The target is thioredoxin-dependent peroxiredoxin, an enzyme that reduces peroxides. The site lies largely on loops, with some helix and strand, and mixes positively charged lysines and arginines with prolines, methionines and tyrosines.

Target sequence: MTLVEGQKAPDFSLVNDKGEQVQLADFRGKYVILYFYPKDMTPGCTTEACDFRDKHDDFSQLNAVVLGVSPDDAQKHTKFIDKHGLPFSLLVDEDHAVAEAYGVWVLKKMYGREYMGIERSTFLIDTEGKLVKVWRKVRVKNHIEEVYAFLAKQEEQ

The starting design is a three-helix minibinder of 65 residues: SEEERARLMEDQHEYVSTMFMDELELEKQRPDEETRRFLEELKPIMRELMKLDPGFREHWKEYFQ

Folding the sequences together gives this model.
């Protein structure tokens, strides 16, 4: 199912890096930048996380929180956060159920092999839990700047 | 085109990086023949990408040697 702007973001309840249960509804009143990435500690995912880290204060000033989602477990998330000083939560989607609900658990092909994996993506969710902007097939270069620019324009209106 | 080649390189980096980390984890938890075979298949690809991209090499050098 393809999610579109204007509809309610699919609910979730996932464990974060600290073992705490996190629900989308916990963030009513704030924008949520929910991004999906394939795997902790890999080059593209590290760059993306560090780019979000580097914009963290700017996003906070726009009343936004960042949440990352991957199939990695809480222990892997904790190591990733500690190594790179990430100031936001990483959520555990080990069975890919939330990625499936968001339509980002997809068939990929490379080197003659087919495999299921996370489509790098970002979902901007407003203060009432509605999707405002969806980025699919994300290329990390300049992505966080693009997300910030979009959200900043939203706040100007 | 140059843009299409850059996108392919990014996809190759992402694939090999994800598979390598997954297989390393499986080998640590429960080694089996298929895991070891796939790691041996991935290593030459990793090394070629490391030759082509200094950032990729810098990221992965601690996992080799």
């Amino acid at each position: 199912m393809t999610l579109v702007e204007g509809q309610k973001a699919p609910d979730f309840s996932l464990v974060n890096d600290k073992g705490e249960q996190v629900q989308l509804a916990d963030f009513r009143g704030k924008y949520v930048i929910l991004y999906f990435y394939p795997k902790d500690m890999t080059p593209g995912c590290t760059t993306e996380a560090c780019d979000f880290r580097d914009k963290h204060d700017d996003f906070s000033q726009l009343n936004a929180v960042v949440l990352g989602v991957s199939p990695d477990d809480a222990q892997k998330h904790t190591k990733f956060i500690d190594k790179h000083g990430l100031p936001f939560s990483l959520l555990v989607d080990e069975d890919h159920a939330v990625a499936e609900a968001y339509g980002v658990w997809v068939l990929k092909k490379m080197y003659g092999r087919e495999y299921m994996g996370i489509e790098r993506s970002t979902f901007l969710i407003d203060t009432e839990g509605k999707l405002v902007k969806v980025w699919r097939k994300v290329r990390v270069k300049n992505h966080i700047e693009e997300v910030y620019a979009f959200l900043a324009k939203q706040e100007e209106q | 085109s140059e843009e299409e080649r850059a996108r392919l390189m990014e996809d190759q980096h992402e694939y090999v990086s994800t598979m390598f980390m997954d297989e390393l984890e499986l080998e640590k938890q429960r080694p089996d023949e298929e895991t070891r075979r796939f790691l041996e298949e991935l290593k030459p690809i990793m090394r070629e990408l490391m030759k082509l991209d200094p950032g990729f090499r810098e990221h992965w050098k601690e996992y080799f040697q």

Its first helix supplies most of the contacts, while the second reaches target Tyr111 and Arg113 and the third covers target Pro43. All structures and binding effects here are computed predictions, not experimental measurements. Each variant makes one or more swaps in the binder and is compared with the incumbent, the best design so far.

Could p.Glu62Pro cost the binder some of its grip on the target?

Prediction: No, the modelled grip stays about as before. Glu62, in the binder's third helix, forms a salt bridge with target Lys83, whereas proline makes no lasting contact. The bridge appears dispensable, and even a residue that often disturbs helices is tolerated this near the chain's end. The starting design remains the incumbent.

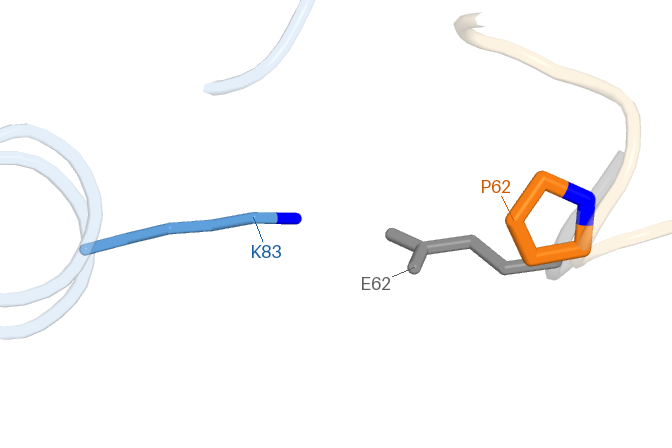
The p.Glu62Pro swap beside target Lys83, with the old side chain gray, the new one orange and the target residue blue. Only one of the repeated predictions is pictured each time, with dashes for its possible hydrogen bonds; only those that persist from model to model count as bonds in the text.

Would one anticipate the p.Glu14Leu + p.Glu25Ala variant to bind less well than the incumbent?

Prediction: Yes, weaker binding is anticipated. On the binder's first helix, Glu14 rests against target Pro38 and pairs with Lys108 and Arg120, while binder Glu25 pairs with target Lys76. Neither replacement carries a charge, which plausibly explains the decline, but the variant cannot be placed reliably on the target and the two effects cannot be separated. Both swaps are dropped.

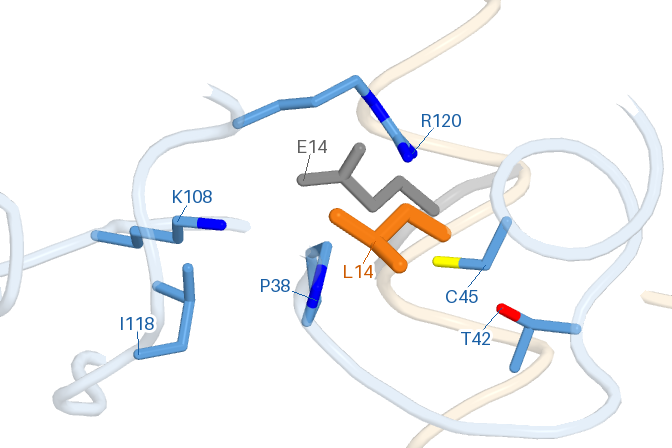
The p.Glu14Leu swap, with target residues including Pro38, Lys108 and Arg120.

Should I worry that p.Thr18Val + p.Glu41Met might wreck binding?

Prediction: Some worry is warranted, as binding is predicted to worsen. In the first helix, valine lies against target Lys39 just as threonine does. In the second, methionine gives up the salt bridge from binder Glu41 to target Arg113 and finds no steady partner. Among other shifts, binder Tyr15 leaves target Tyr111 and Tyr115 for Lys108. The lost bridge or the lost aromatic packing could be responsible, and the incumbent stays.

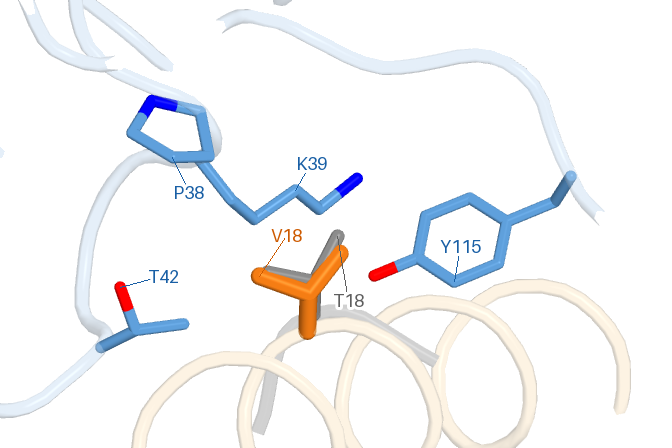
The p.Thr18Val swap among target Pro38, Lys39, Thr42 and Tyr115.

With p.Glu25Val, is binding tightened or loosened?

Prediction: Loosened, by the look of the model. Valine at this first-helix position still touches target Lys76 but cannot keep glutamate's salt bridge to it. This suggests that the charge matters beyond the contact alone, and the binder keeps Glu25.

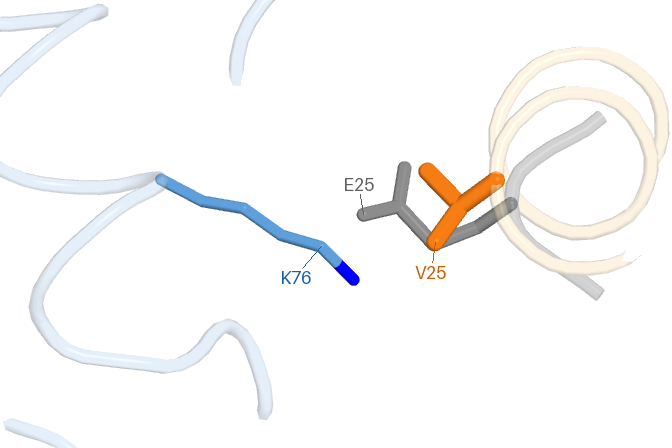
The p.Glu25Val swap next to target Lys76.

Could p.Glu10Trp + p.Glu41Gln weaken the binder's hold?

Prediction: Yes, the computed hold loosens greatly. In the incumbent, Glu10 of the first helix pairs with target Arg139, and Glu41 of the second with target Arg113. Bulky tryptophan and neutral glutamine can form neither salt bridge, a likely source of the damage, though no dependable bound structure emerges to show what they do instead. The pair is discarded.

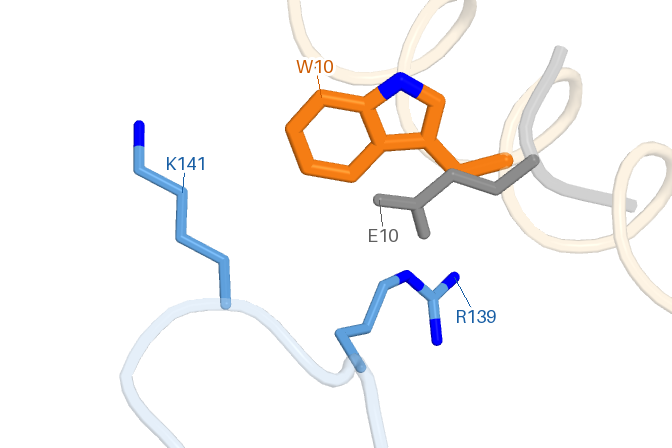
The p.Glu10Trp swap with target Arg139 and Lys141.

Would one expect the p.Phe38Leu variant to bind less well than the incumbent?

Prediction: No, comparable binding is expected. The ring of Phe38, in the binder's second helix, leans on target Arg113, and the smaller leucine does not maintain that contact. Binder Gln12 and Ile45 also lose their packing against target Tyr111. These contacts seem to contribute little, but with nothing gained, Phe38 stays.

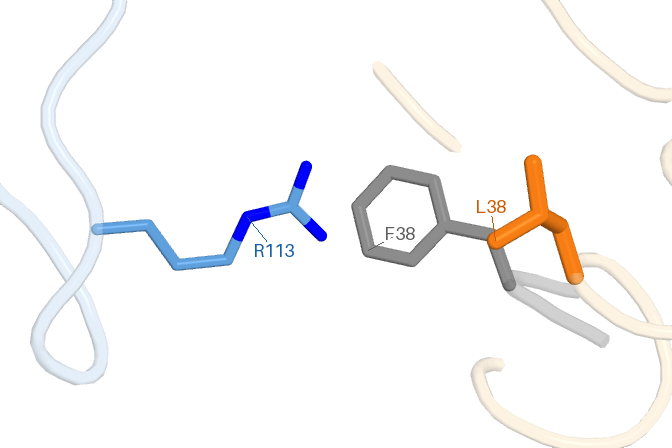
The p.Phe38Leu swap near target Arg113.

Is there reason to fear that p.Glu62Gln harms binding?

Prediction: Yes, binding is predicted to suffer. The third helix loses its salt bridge to target Lys83. Elsewhere, binder Thr18 comes away from target Lys39, and binder Glu10 gains packing against target Arg139. Proline loses the same bridge at no evident cost, so that loss alone does not explain the result. The swap is not kept.

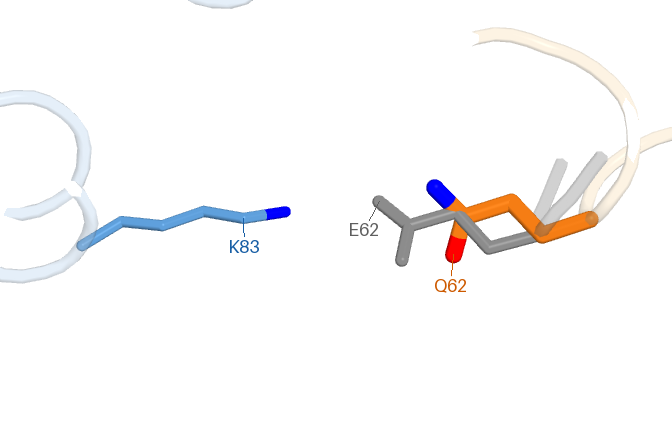
The p.Glu62Gln swap beside target Lys83.

Does p.Glu10Arg tighten binding or loosen it?

Prediction: It loosens it sharply in the model. The first-helix glutamate that pairs with target Arg139 becomes a positive residue itself. The variant has no trustworthy placement on the target, but attraction turning into repulsion is a reasonable inference. With no second swap involved, this points to the importance of binder Glu10, which is retained.

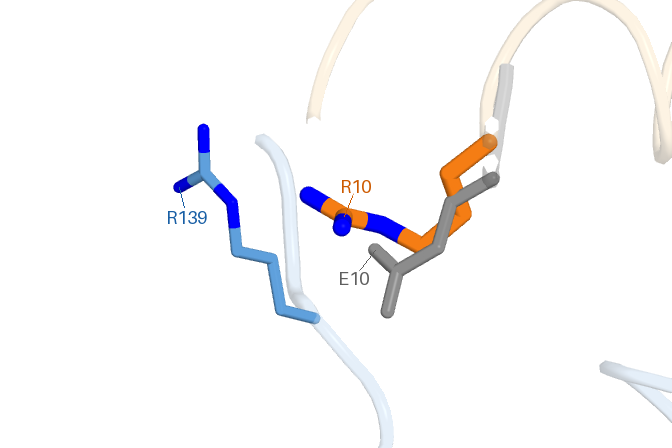
The p.Glu10Arg swap with target Arg139.

Could p.Thr18Val + p.Met19His cost the binder some of its grip?

Prediction: No, the modelled grip tightens. Both first-helix positions keep their partners, with Val18 against target Lys39 and His19 against target Tyr115, while binder Val16 loses touch with target Tyr111. Valine may suit the lysine's hydrocarbon stem, and histidine's ring may suit the tyrosine, but the contacts show no clear cause. Neither swap is tested alone, so the credit belongs to the pair, and this variant becomes the incumbent.

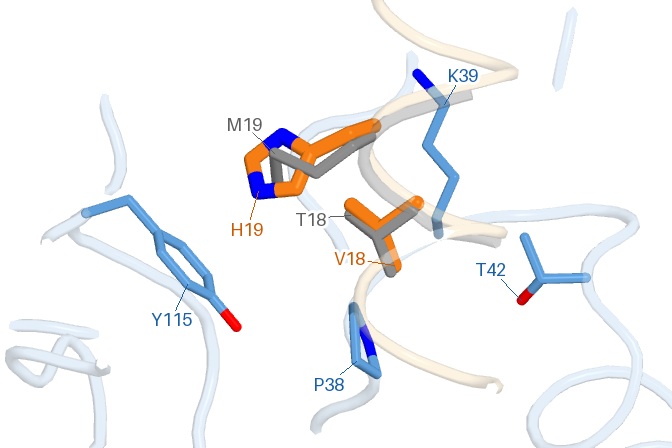
The p.Thr18Val + p.Met19His swaps among target Pro38, Lys39, Thr42 and Tyr115.

Would one anticipate weaker binding from p.His59Phe than from the incumbent?

Prediction: No, one would anticipate better binding. His59, in the binder's third helix, hydrogen-bonds to the backbone of target Met41 and sits against Thr42 and Pro43. Phenylalanine gives up that bond but packs against all three, and binder Met21 now reaches target Met41 too. A nonpolar ring probably suits this largely nonpolar patch better than a polar one. The swap is carried forward.

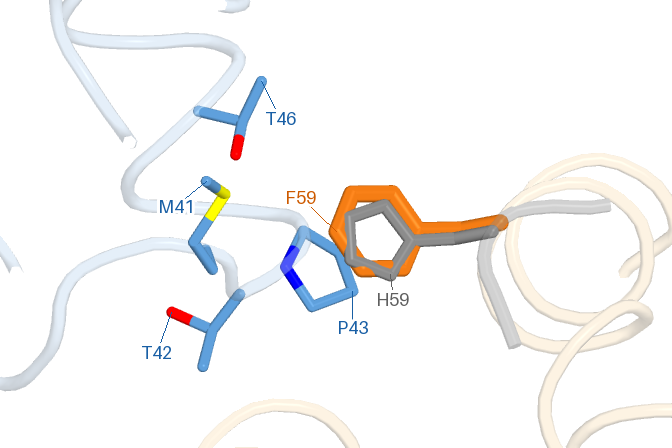
The p.His59Phe swap with target Met41, Thr42, Pro43 and Thr46.

I'm worried p.Glu14Lys might wreck binding. Should I be?

Prediction: Yes, binding is predicted to worsen severely. Binder Glu14 lies against target Pro38 and bridges to both Lys108 and Arg120. Lysine would bring a third positive charge to that pair, so repulsion is the likely cause, although the variant's bound arrangement is too uncertain to inspect. The incumbent stands.

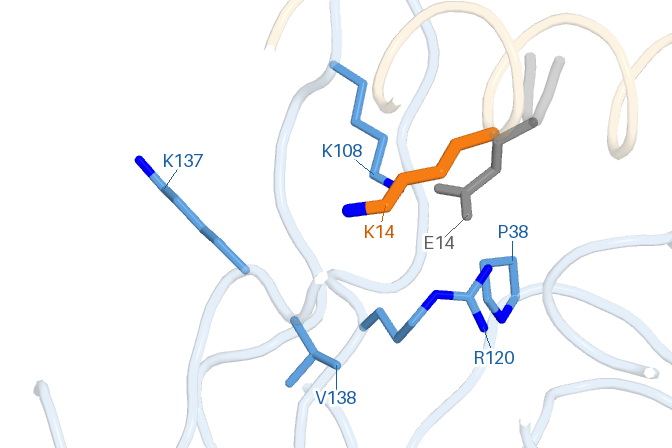
The p.Glu14Lys swap, with target residues including Pro38, Lys108 and Arg120.

With p.Arg7Gln + p.Glu10Tyr, is binding tightened or loosened?

Prediction: Loosened, going by the computation. On the first helix, Gln7 replaces a positive charge close to target Arg139 with a hydrogen bond to it. Binder Tyr10 lies against that arginine and hydrogen-bonds to target Arg120. However, the salt bridges from binder Glu10 and Asp11 to Arg139 both disappear, and a new one from binder Glu3 apparently does not compensate. Neither swap is adopted.

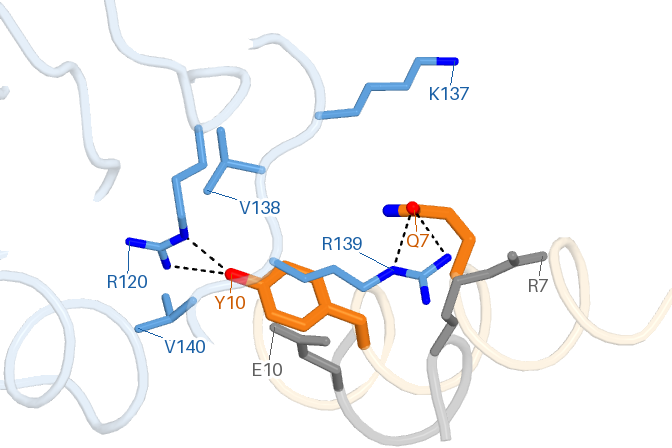
The p.Arg7Gln + p.Glu10Tyr swaps, with target residues including Arg120 and Arg139.

Could p.Met21Leu loosen the binder's hold on the target?

Prediction: No, the hold is predicted to tighten. Leucine at this first-helix position touches target Lys39 and Met41, as methionine does. Binder Val18 loses contact with target Pro38, and binder Glu25 loses a bridge to target Lys39 and its packing against Lys76, though it still pairs with the latter's charge. These changes do not explain the gain, but the less flexible leucine may be easier to hold in place. The swap joins the incumbent.

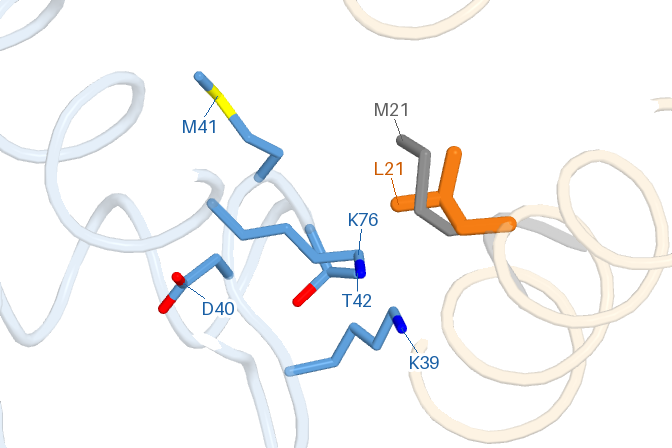
The p.Met21Leu swap among target Lys39, Asp40, Met41, Thr42 and Lys76.

Would one expect p.Asp22Asn to leave the binder weaker than the incumbent?

Prediction: No, similar binding is expected. The first helix trades its packing and salt bridge between Asp22 and target Lys39 for a hydrogen bond, and binder Gln12 loses its hydrogen bond to target Tyr111. A neutral polar partner seems adequate for this lysine, but it offers no advantage, so Asp22 stays.

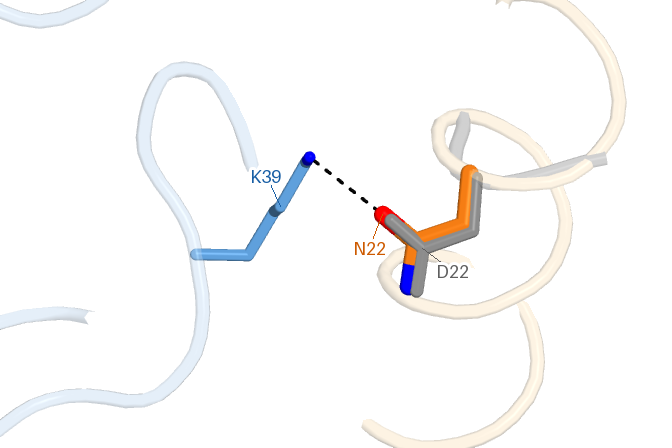
The p.Asp22Asn swap next to target Lys39.

Should I be concerned that p.Glu34Ala might spoil binding?

Prediction: No, it seems to leave the computed binding alone. Neither glutamate nor alanine at this second-helix position has a persistent contact with the target, which probably accounts for the indifference. The incumbent is unchanged.

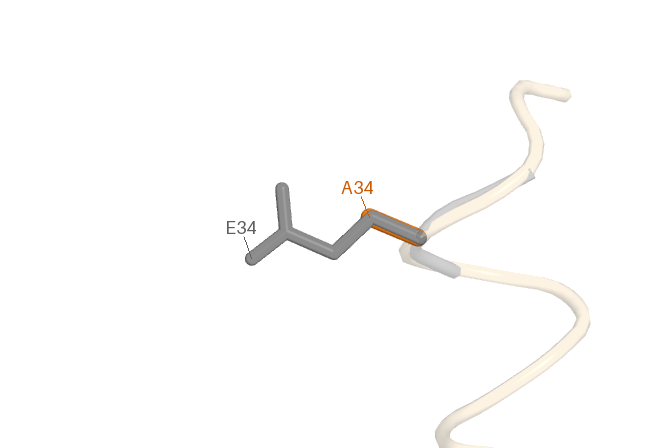
The p.Glu34Ala swap, with no target residue close enough to draw.

Does p.Tyr15His + p.Asp22Arg tighten binding or loosen it?

Prediction: It loosens it a great deal, by the look of the model. On the first helix, Tyr15 nestles among target Met110, Tyr111 and Tyr115. Histidine keeps Met110 and Tyr115, hydrogen-bonding to the latter, but exchanges Tyr111 for Lys108. Binder Arg22 loses aspartate's bridge to target Lys39 and only grazes that residue and Tyr115. Binder Val16 and His19 gain packing, while Arg7, Gln12 and Phe56 each lose a contact. The smaller ring and a positive charge near the lysine could both contribute, and the pair is rejected.

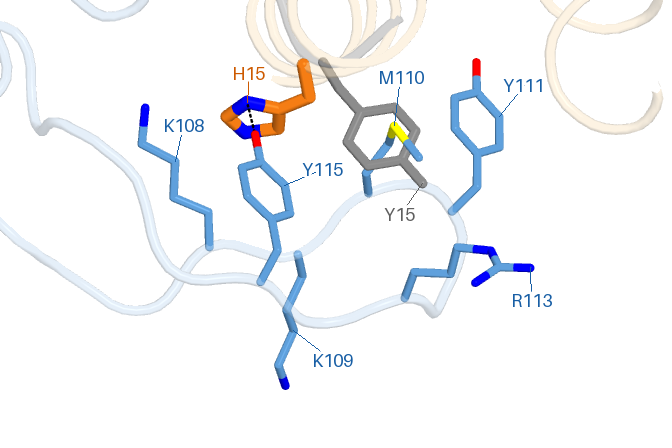
The p.Tyr15His swap, with target residues including Lys108, Met110, Tyr111 and Tyr115.

Could p.Ser1Gly cost the binder any grip?

Prediction: No, the predicted grip stays much as before. The position sits in a loop at the start of the binder, where neither residue engages the target steadily. Ser1 is kept.

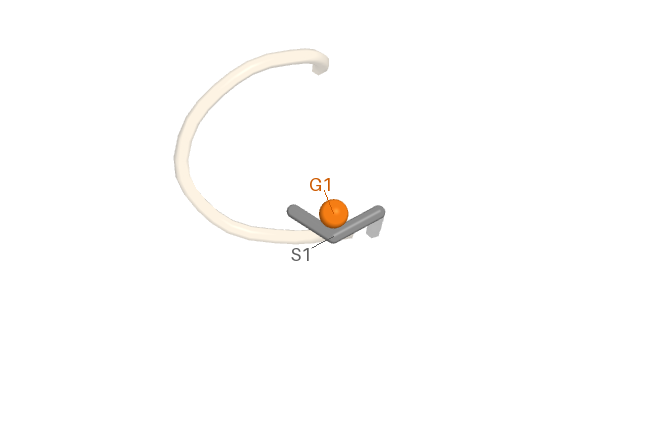
The p.Ser1Gly swap, with no target residue near enough to show.

Which design comes out best overall?

It carries p.Thr18Val + p.Met19His + p.Met21Leu + p.His59Phe, has a confidently modelled interface, and is predicted to bind far better than the start.

Its sequence is: SEEERARLMEDQHEYVSVHFLDELELEKQRPDEETRRFLEELKPIMRELMKLDPGFREFWKEYFQ

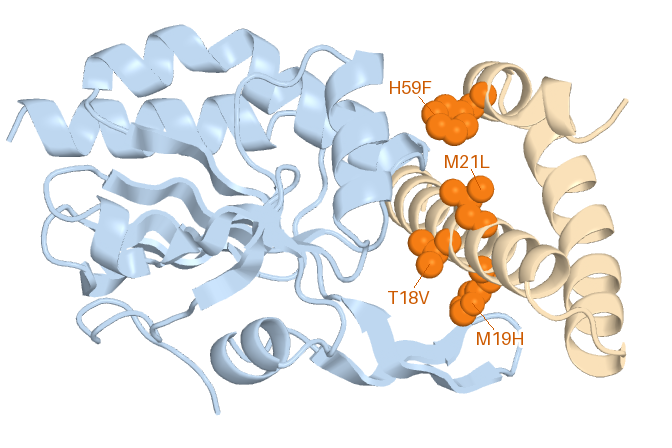
The whole final complex, with the target pale blue, the binder pale orange and the side chains that differ from the start as orange spheres.

What does this target want from a binder?

The predictions favor acidic side chains along the first helix, facing the target's positive charges: Glu10 and Asp11 at target Arg139, Glu14 at target Lys108 and Arg120, and Glu25 at target Lys76. Binder position 22 accepts either aspartate or asparagine opposite target Lys39. They also favor nonpolar packing on the target stretch from Lys39 to Pro43, supplied by binder Leu21 and Phe59, along with the binder's Val18 and His19 as a pair. Binder Tyr15 and Glu41 look worth keeping, although each is changed only alongside another swap.

The changes to avoid, by these predictions, are a positive charge at binder position 10 or 14, and possibly 22, and trading the acids at 10, 14 or 25 for nonpolar or aromatic side chains. The swaps tried away from the interface bring no predicted benefit.